# Antibody substitutions against a PepSY-like domain-containing protein

The target is a PepSY-like domain-containing protein from Muribaculaceae.

Target sequence: MMTIATTLASVLLSISTLFSFDRERIIEFDQLPQVSQEFIQANFPSHEISYIIEENELTHTTYDVKFTNGDNIEFRGNGEWKEIDCEYNNIPDSAVPSQLLDYVKAKHPKNMIEKLSREYNRYEVELNNGLEIVFNSNFEVLRYDD

Starting antibody Fv: VH: QVQLVQSGAEVKKPGSSVKVSCKASGGTSSGFTISWVRQAPGQGLEWMGWIMSVYFTTNYAQKFQGRVIITADESSNTAYMELNSLKSEDTAVYYCAKLVPFPPDDPGGSNGFALGIWGQGTMVTVSS VL: DIVLTQTPLSLPVSLGDQASISCRSSQSIYTSYFKNNLHWYLQKPGQSPKLLIYKVSNRASGVPDRFSGSGSGTDFTLKISRVEAEDLGVYFCSQLQPGLRVTFGAGTKLELK

Folding the sequences together gives this model.
């Protein structure tokens, strides 16, 4: 009976397609959104890229840029950064929104920013001493975390 | 296809401030990177700084650090350049200009950039 | 920051002459991001600067083929094979630097003898 085997194969093919929905692939720099390319060239001009992963999820695309020094930038599909992680190499001042940078320099002058993330109209800043500062979209401090 | 239209000429007294606007129209970009460049009468071009509106980041030429403030309003696609503590030597035409990308030399390389689109210029005269 | 030195600062010509303008940078930029980001602009009287040559040797849209750019490292040249009246004005070289910072040469005024 060819019908049962055909139907089963179609279902299995459909299931396999669904399970491969979260596709990751390595891309080249010129395949990043233009605003992401500009951001890297403006703020990370001496960093060398190790690889870039494009990840396609059900509702959106993300880009993960890994530098050879271990630093990492995650971009949203529209090209805006979501996270900058410079665990051992502090985030360049020019990459930080000036209001956040000014606050950190004024209140924590002995510390540097290692990680910066942006989620749903708020900013999270992690200092090299492990202190985390959460800001709203108007760059006002909401809280400190450790 | 993108056009940059600047605010009109201004006459200012020493010690005051000026704020020049630059509105981008046409094209499809939701974010923009705008540089400001000035030219004193009979003189060359001086780059003052840029703004990346998407990232709320700026970069200023050292000569203007502390006196220039470059801002943007995403909702109106307008950049602004404010120059404080004006002196007679600040008399100049002030241009906004947009970085335009060009393909990389090699596949997988980075774009080159040049100031390919310029506003009409805004004459700012500082005199007592 | 990189300093660009243009020579000559004034270049008197007759129409139909060949013209050559030099731009020398104070240092080379070796990073892959900024290699060959040396550009030329023409500013006619009363006008904004207009991009003429990008990335050393590429003519911008609408630029006639009598304009050519060349060079590498720290030495760059703009040539005009036959000067026409519409070519008169001030020529600037410009360098894109790390951080998307920009510098300009002092300019070369191309003018009639």
């Amino acid at each position: 009976m060819m019908t049962i085997a055909t139907t089963l194969a179609s279902v299995l093919l459909s299931i396999s397609t669904l399970f491969s929905f979260d596709r990751e692939r390595i891309i080249e720099f010129d395949q990043l959104p233009q605003v992401s390319q500009e951001f890297i060239q403006a703020n990370f001009p001496s960093h060398e890229i190790s690889y870039i992963i494009e990840e396609n999820e059900l509702t959106h695309t993300t880009y993960d840029v890994k530098f050879t020094n271990g630093d990492n930038i995650e971009f949203r599909g529209n090209g805006e950064w979501k996270e900058i992680d410079c665990e051992y190499n502090n985030i360049p001042d020019s990459a930080v929104p000036s209001q956040l940078l000014d606050y950190v320099k004024a209140k924590h002058p002995k510390n540097m920013i290692e990680k910066l993330s942006r989620e749903y109209n708020r900013y999270e800043v992690e200092l090299n001493n492990g202190l985390e500062i959460v800001f709203n979209s108007n760059f006002e401090v909401l809280r400190y975390d450790d | 296809q993108v056009q940059l239209v600047q605010s009109g000429a201004e006459v200012k007294k020493p010690g005051s401030s000026v704020k020049v606007s630059c509105k981008a129209s046409g094209g499809t970009s939701s974010g923009f990177t705008i540089s400001w460049v000035r030219q004193a009468p009979g003189q060359g071009l001086e780059w003052m700084g840029w703004i990346m509106s998407v990232y709320f980041t700026t970069n200023y030429a050292q000569k203007f650090q502390g006196r220039v403030i470059i801002t943007a309003d995403e909702s109106s696609n307008t950049a602004y350049m404010e120059l404080n503590s004006l002196k007679s030597e600040d008399t100049a035409v002030y241009y906004c200009a947009k970085l335009v990308p060009f393909p990389p030399d090699d596949p997988g390389g980075s774009n080159g950039f040049a100031l390919g689109i310029w506003g009409q210029g805004t004459m700012v005269t500082v005199s007592s | 920051d990189i300093v660009l030195t243009q020579t000559p600062l004034s270049l008197p010509v007759s129409l139909g002459d060949q013209a050559s303008i030099s731009c020398r940078s104070s240092q080379s930029i070796y990073t892959s991001y900024f290699k060959n980001n040396l550009h030329w602009y023409l500013q006619k009287p009363g006008q904004s600067p207009k991009l003429l040559i990008y990335k050393v040797s590429n003519r911008a849209s609408g630029v006639p083929d009598r304009f050519s750019g060349s060079g590498s490292g720290t030495d760059f040249t703009l040539k005009i094979s036959r000067v026409e009246a519409e070519d008169l004005g001030v020529y600037f070289c410009s360098q894109l630097q790390p951080g998307l910072r920009v510098t300009f040469g002092a300019g070369t005024k191309l003018e009639l003898k």

Every structure and binding effect described here is predicted by computation rather than measured.

## Trial 1: L:G99Q

The light-chain substitution L:G99Q comes out far behind the starting design in the prediction. (Numbering is sequential along each chain; H: and L: mark the antibody's heavy and light chains, and target residues have no prefix.) In CDR-L3, L:G99 grazes Q41, A42 and P45. The glutamine variant cannot be placed reliably on the target, perhaps because this position needs glycine's small size or backbone freedom.

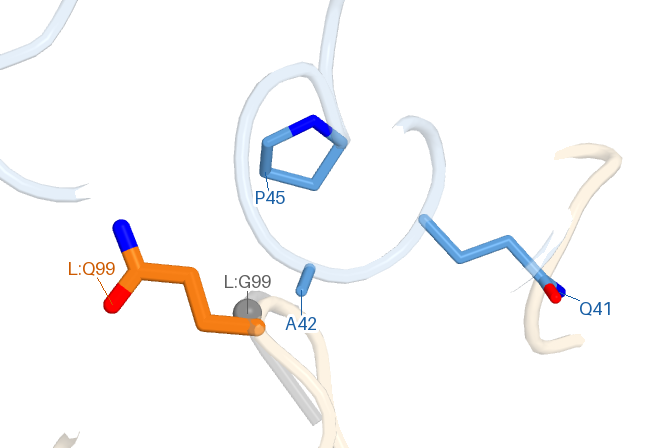
L:G99Q beside Q41, A42 and P45, with the old residue gray, the new one orange and target residues blue. Only one of the repeated predictions is pictured each time, with dashes for its possible hydrogen bonds; the description keeps to bonds found in a majority of the models.

## Trial 2: H:Y55R

Predicted affinity is much lower with H:Y55R. This CDR-H2 tyrosine lies against V35, F39 and W81 and hydrogen-bonds to the backbones of V35 and G79. Arginine yields no dependable complex, plausibly because it brings a charge into a largely hydrophobic patch.

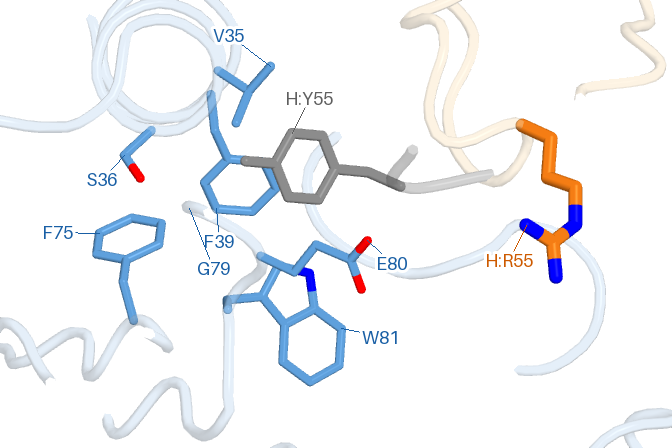
H:Y55R overlaid on the earlier pose, among V35, F39, G79 and W81.

## Trial 3: H:G108D

H:G108D leaves predicted affinity about the same and is not kept. The CDR-H3 glycine skims E28, F29 and D30, whereas aspartate finds no lasting partner. Contacts of H:M52 with A42, H:S110 with F29 and H:N111 with Q37 also lapse, suggesting that they contribute little.

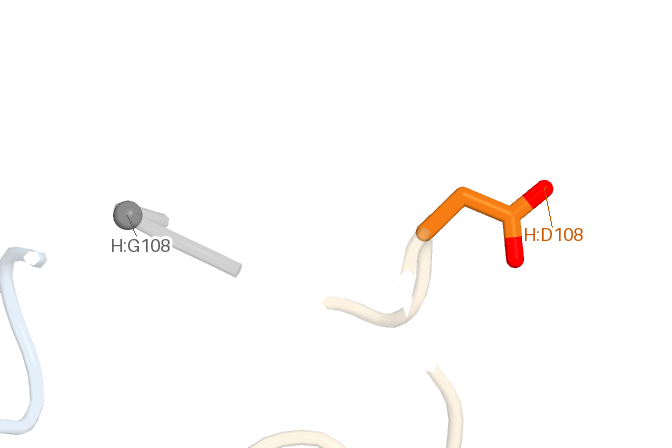
H:G108D with the old binder overlaid on the new pose and no target residue near enough to draw.

## Trial 4: L:Y33I + L:G99V

The pair L:Y33I + L:G99V underperforms the starting design in silico. In CDR-L1, L:Y33 spans F29, I40, Q41 and P45 and hydrogen-bonds to the H47 backbone. The variant's placement is uncertain and neither substitution is isolated, although trial 1 makes loss of the glycine a reasonable suspect.

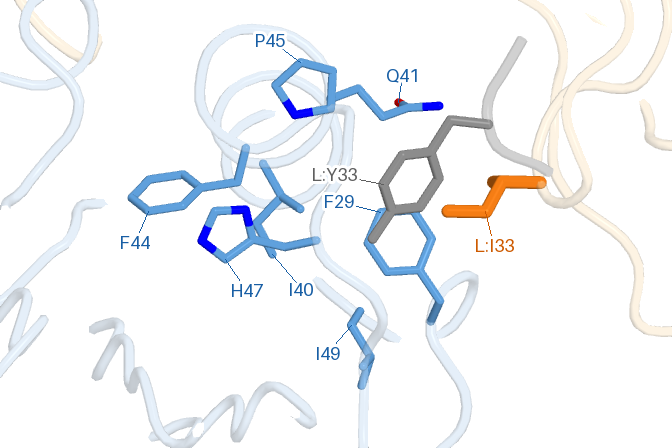
L:Y33I overlaid on the earlier pose, near F29, I40, Q41, P45 and H47.

## Trial 5: H:T57D + H:P101Y

With H:T57D + H:P101Y, the antibody is far less likely to bind, by the model. Originally H:T57 in CDR-H2 meets S94 and A95, and H:P101 in CDR-H3 rests on Q34. No convincing arrangement emerges afterwards. Partial burial of aspartate's charge, crowding by tyrosine, or both could be responsible.

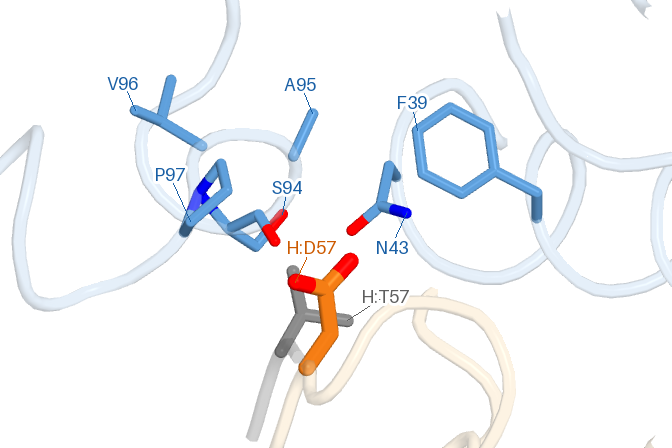
H:T57D with F39, N43 and the stretch from S94 to P97.

## Trial 6: L:P98A

L:P98A comes out about level in the prediction, so the starting design stays. Proline and alanine both contact P45 from CDR-L3. A small nonpolar side chain appears sufficient, with no evident need for the proline ring.

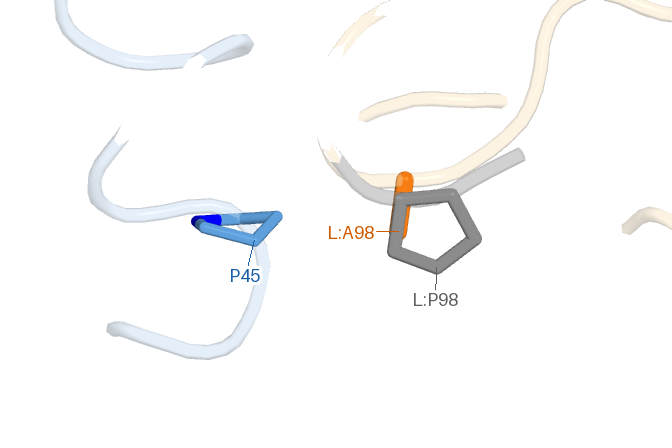
L:P98A next to P45.

## Trial 7: H:P101E

Predicted affinity is lower for H:P101E. A compact residue against Q34 becomes a longer, charged one, and the model no longer settles on a complex. Glutamate may be costly to desolvate here, or be repelled by E38 on the same target helix.

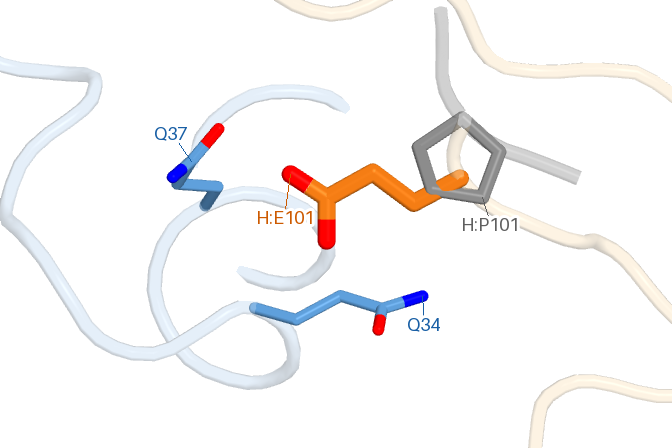
H:P101E beside Q34 and Q37.

## Trial 8: H:S110I + L:L100R

Together, H:S110I + L:L100R come out behind in the prediction. Isoleucine preserves the CDR-H3 serine's contact with F29, but arginine gives up the CDR-L3 leucine's hold on Q41 and A42. L:Y33 also loses I40, Q41 and P45. New hydrogen bonds from H:T58 to S98 and L:S32 to E48 apparently do not compensate. The losses point toward the arginine, though it is not tested alone.

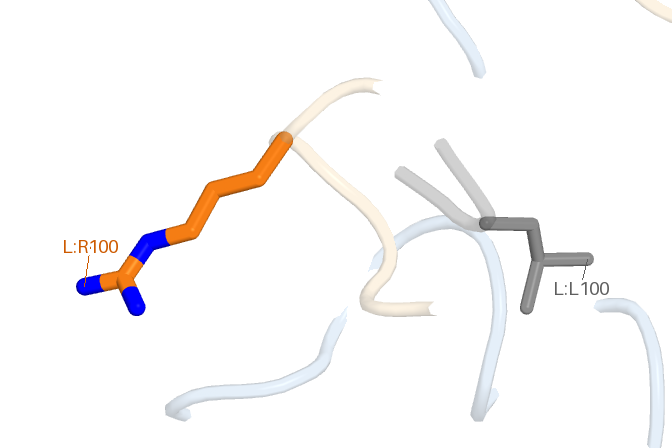
L:L100R with the old binder overlaid on the new pose and no target residue within drawing range.

## Trial 9: H:F56W

H:F56W performs much like the starting design in silico and is not carried forward. The larger CDR-H2 ring retains P97 and reaches F139, while its backbone hydrogen-bonds to that of S98. Meanwhile H:M52 loses A42 and L:Y33 loses I40, so gains and losses may cancel.

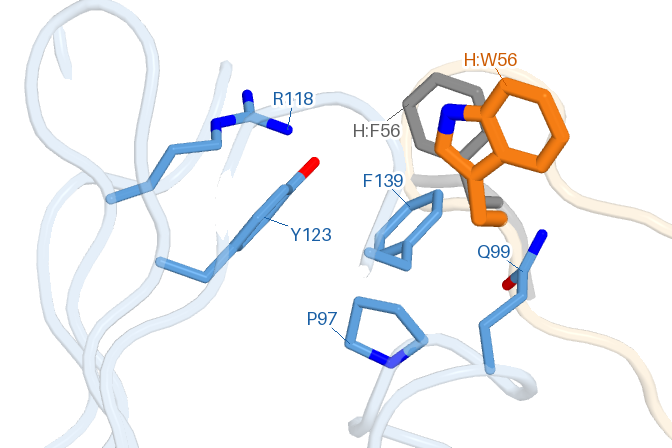
H:F56W among P97, Q99, Y123 and F139.

## Trial 10: H:P104L + H:S110K

Predicted affinity is essentially unchanged by H:P104L + H:S110K, and the starting design remains the best design so far. Leucine drops the proline's contact with D30, while lysine meets D30 in place of the serine's partner, F29. H:N111 loses its hydrogen bonds to Q37 and Q41, but H:L-chain contacts shift as well: H:F113 reaches Q37 and L:Y33 bonds to the F44 backbone. This stretch of CDR-H3 seems able to exchange partners at little cost.

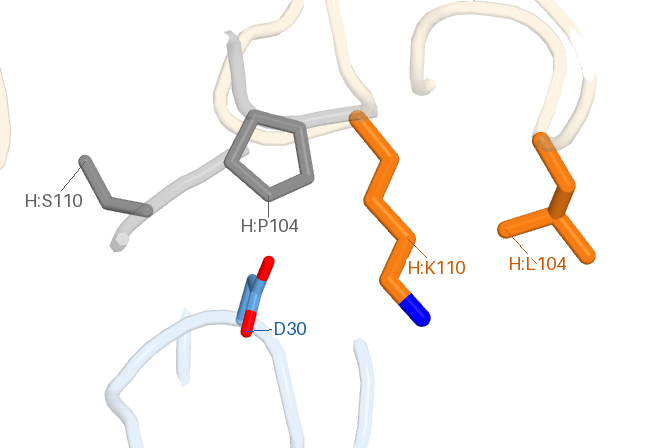
H:P104L + H:S110K near D30, with the old binder overlaid on the new pose.

## Trial 11: H:P101G + H:F113L

H:P101G + H:F113L outperforms the starting design in silico and becomes the best design so far. Glycine only brushes Q34, where proline rested, and leucine keeps the phenylalanine's contact with E38 but not Q41. Other contacts with A42, F29 and Q41 also disappear, so the contacts do not explain the gain. A more flexible, less bulky CDR-H3 may fit with less strain, but neither substitution can be credited alone.

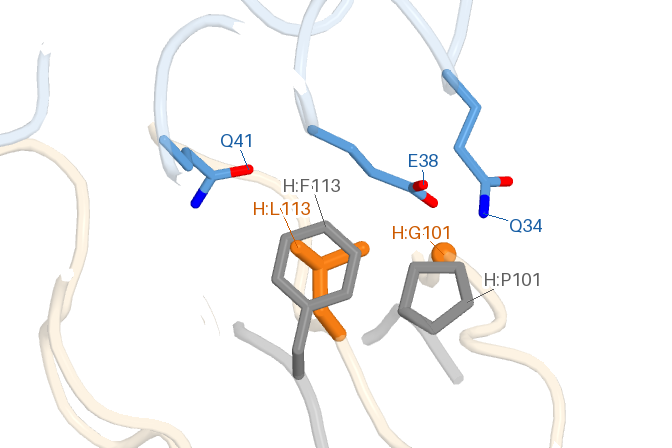
H:P101G + H:F113L facing Q34, E38 and Q41.

## Trial 12: L:Y33L

Adding L:Y33L gives higher predicted affinity, and it is kept. In the preceding design, tyrosine covers F29, I40, Q41, P45 and I49 and bonds to the H47 backbone, while its own backbone bonds to Q41. Leucine contacts only F29. Although hydrogen bonds from H:N111 and L:G99 are lost too, H:N111 and L:F34 now gather against F29, and H:L113 reaches Q41. Closer enclosure of the hydrophobic F29 ring may outweigh the polar losses.

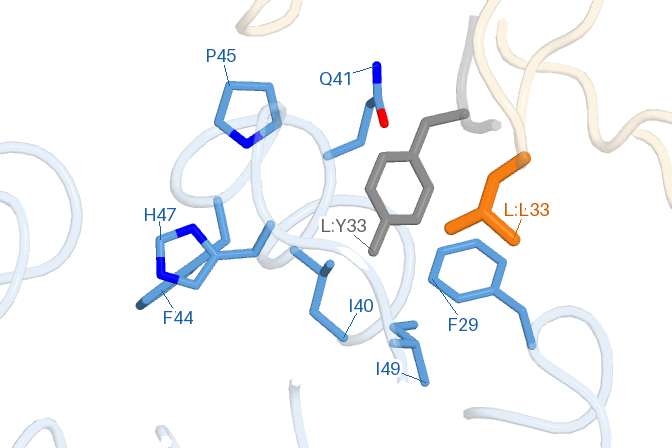
L:Y33L with F29, I40, Q41, P45, H47 and I49.

## Trial 13: H:L99K

H:L99K falls far behind the best design so far in the prediction. The CDR-H3 leucine sits against E38, so lysine might seem to offer a salt bridge, yet no trustworthy complex results. Burying its charge may cost more than pairing with E38 could return.

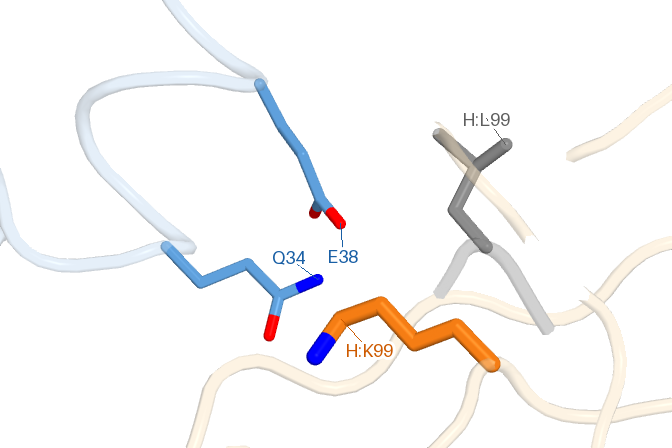
H:L99K beside Q34 and E38.

## Trial 14: L:Q97R + L:L100S

By the model, L:Q97R + L:L100S makes binding much less likely. In CDR-L3, L:Q97 has only a glancing contact with Q41, while L:L100 leans on Q41 and A42. The variant has no well-defined position on the target. As in trial 8, losing the leucine's nonpolar surface is a plausible cause, but the accompanying substitution prevents firm attribution.

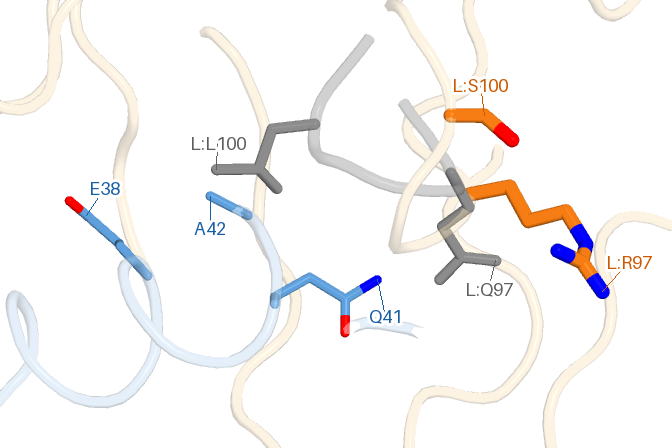
L:Q97R + L:L100S overlaid on the earlier pose, near E38, Q41 and A42.

## Trial 15: H:F102Y

H:F102Y underperforms by a wide margin in silico. Neither ring holds a persistent contact with the target. Elsewhere in CDR-H3, H:P104 loses D30 and H:N111 loses F29, while on the light chain L:L100 gains E38. The added hydroxyl may disturb the loop's shape, though these shifts hardly account for so large a drop.

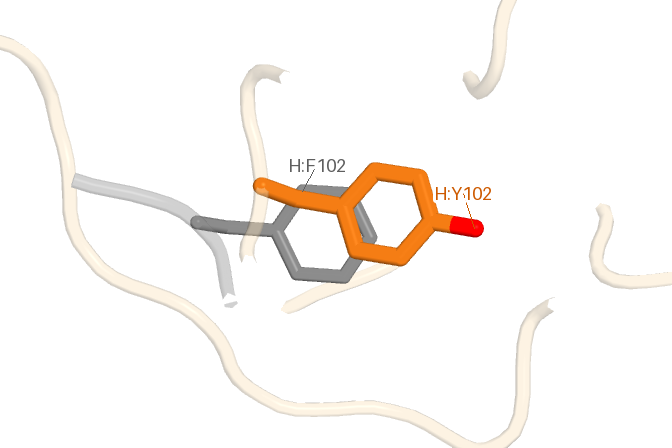
H:F102Y, with no target residue close enough to show.

## Trial 16: H:Y55F

H:Y55F comes out ahead in the prediction and joins the best design so far. The ring stays against V35, F39, E80 and W81, but the hydrogen bonds to the V35 and G79 backbones vanish with the hydroxyl. Nearby, the H:F56 backbone gains a hydrogen bond to S98, and H:T57 trades its A95 contact for a bond to the S94 backbone. Read alongside H:Y55R, this suggests that the hydrophobic ring matters most, and that removing the hydroxyl lets CDR-H2 settle more favorably.

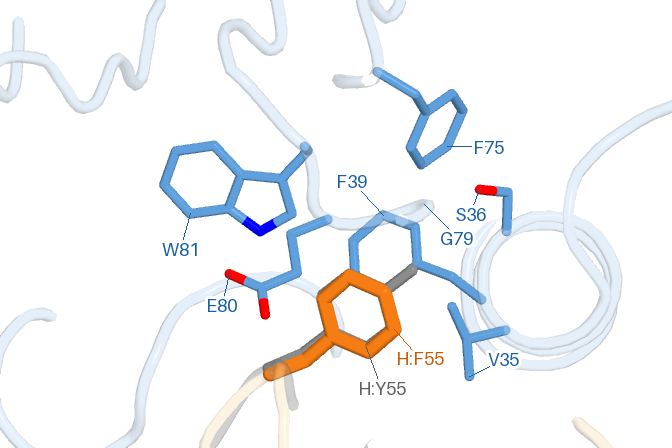
H:Y55F among V35, F39, G79, E80 and W81.

## Trial 17: L:F34W

With L:F34W, predicted affinity is lower than for the best design so far. The CDR-L1 phenylalanine bridges F29 and Q41, whereas tryptophan meets Q41 and P45. H:N111 also leaves F29, and H:T57 loses its bond to S94. New hydrogen bonds from H:N111 to Q37 and L:G99 to Q41 seem not to make up for this. The pattern partly reverses trial 12 and again suggests that covering F29 is valuable.

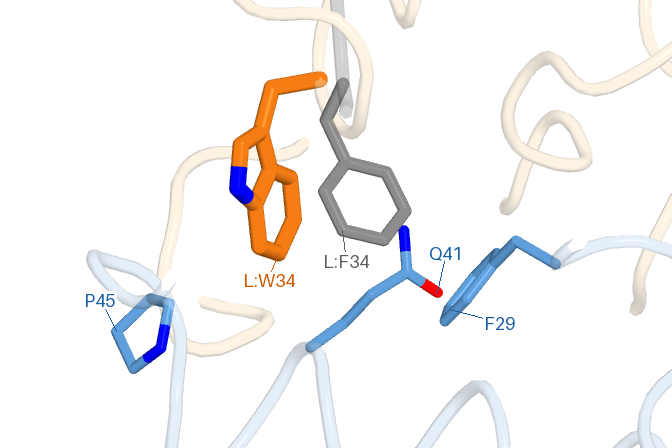
L:F34W beside F29, Q41 and P45.

## H:Y55F + H:P101G + H:F113L + L:Y33L

The best design overall carries these four substitutions, from trials 11, 12 and 16. It comes out far ahead of the start in the prediction, and its interface is modelled with confidence.

Final antibody Fv: VH: QVQLVQSGAEVKKPGSSVKVSCKASGGTSSGFTISWVRQAPGQGLEWMGWIMSVFFTTNYAQKFQGRVIITADESSNTAYMELNSLKSEDTAVYYCAKLVGFPPDDPGGSNGLALGIWGQGTMVTVSS VL: DIVLTQTPLSLPVSLGDQASISCRSSQSIYTSLFKNNLHWYLQKPGQSPKLLIYKVSNRASGVPDRFSGSGSGTDFTLKISRVEAEDLGVYFCSQLQPGLRVTFGAGTKLELK

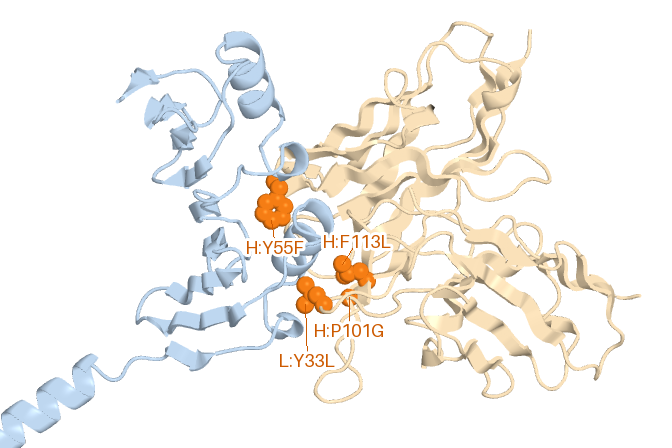
The whole final complex, with the target pale blue, the binder pale orange and the side chains that differ from the start as orange spheres.

The predictions favor a largely nonpolar grip around the target helix bearing V35, E38, F39, Q41 and A42. In CDR-H2, they prefer an aromatic ring without a hydroxyl at H:F55, against V35, F39 and W81. H:W50 and H:M52 add hydrophobic contacts and H:T33 hydrogen-bonds to E38, though these positions are untested. Beside P97, H:F56 serves about as well as tryptophan. Leucines at H:L99, H:L113 and L:L100 line E38, Q41 and A42, with H:L113 favored in combination with glycine at H:G101. Around F29, the preferred side chains are the moderately sized, hydrophobic L:L33 and L:F34, supported by H:N111.

The predictions argue against introducing charge at heavy-chain positions 55, 99 and 101, enlarging L:G99 or L:F34, adding a hydroxyl to H:F102 and, less certainly, replacing L:L100 with a polar residue. They tolerate the changes tried at L:P98, H:P104, H:G108 and H:S110. Overall, they favor hydrophobic side chains of fitting size over extra bulk or extra hydrogen bonds.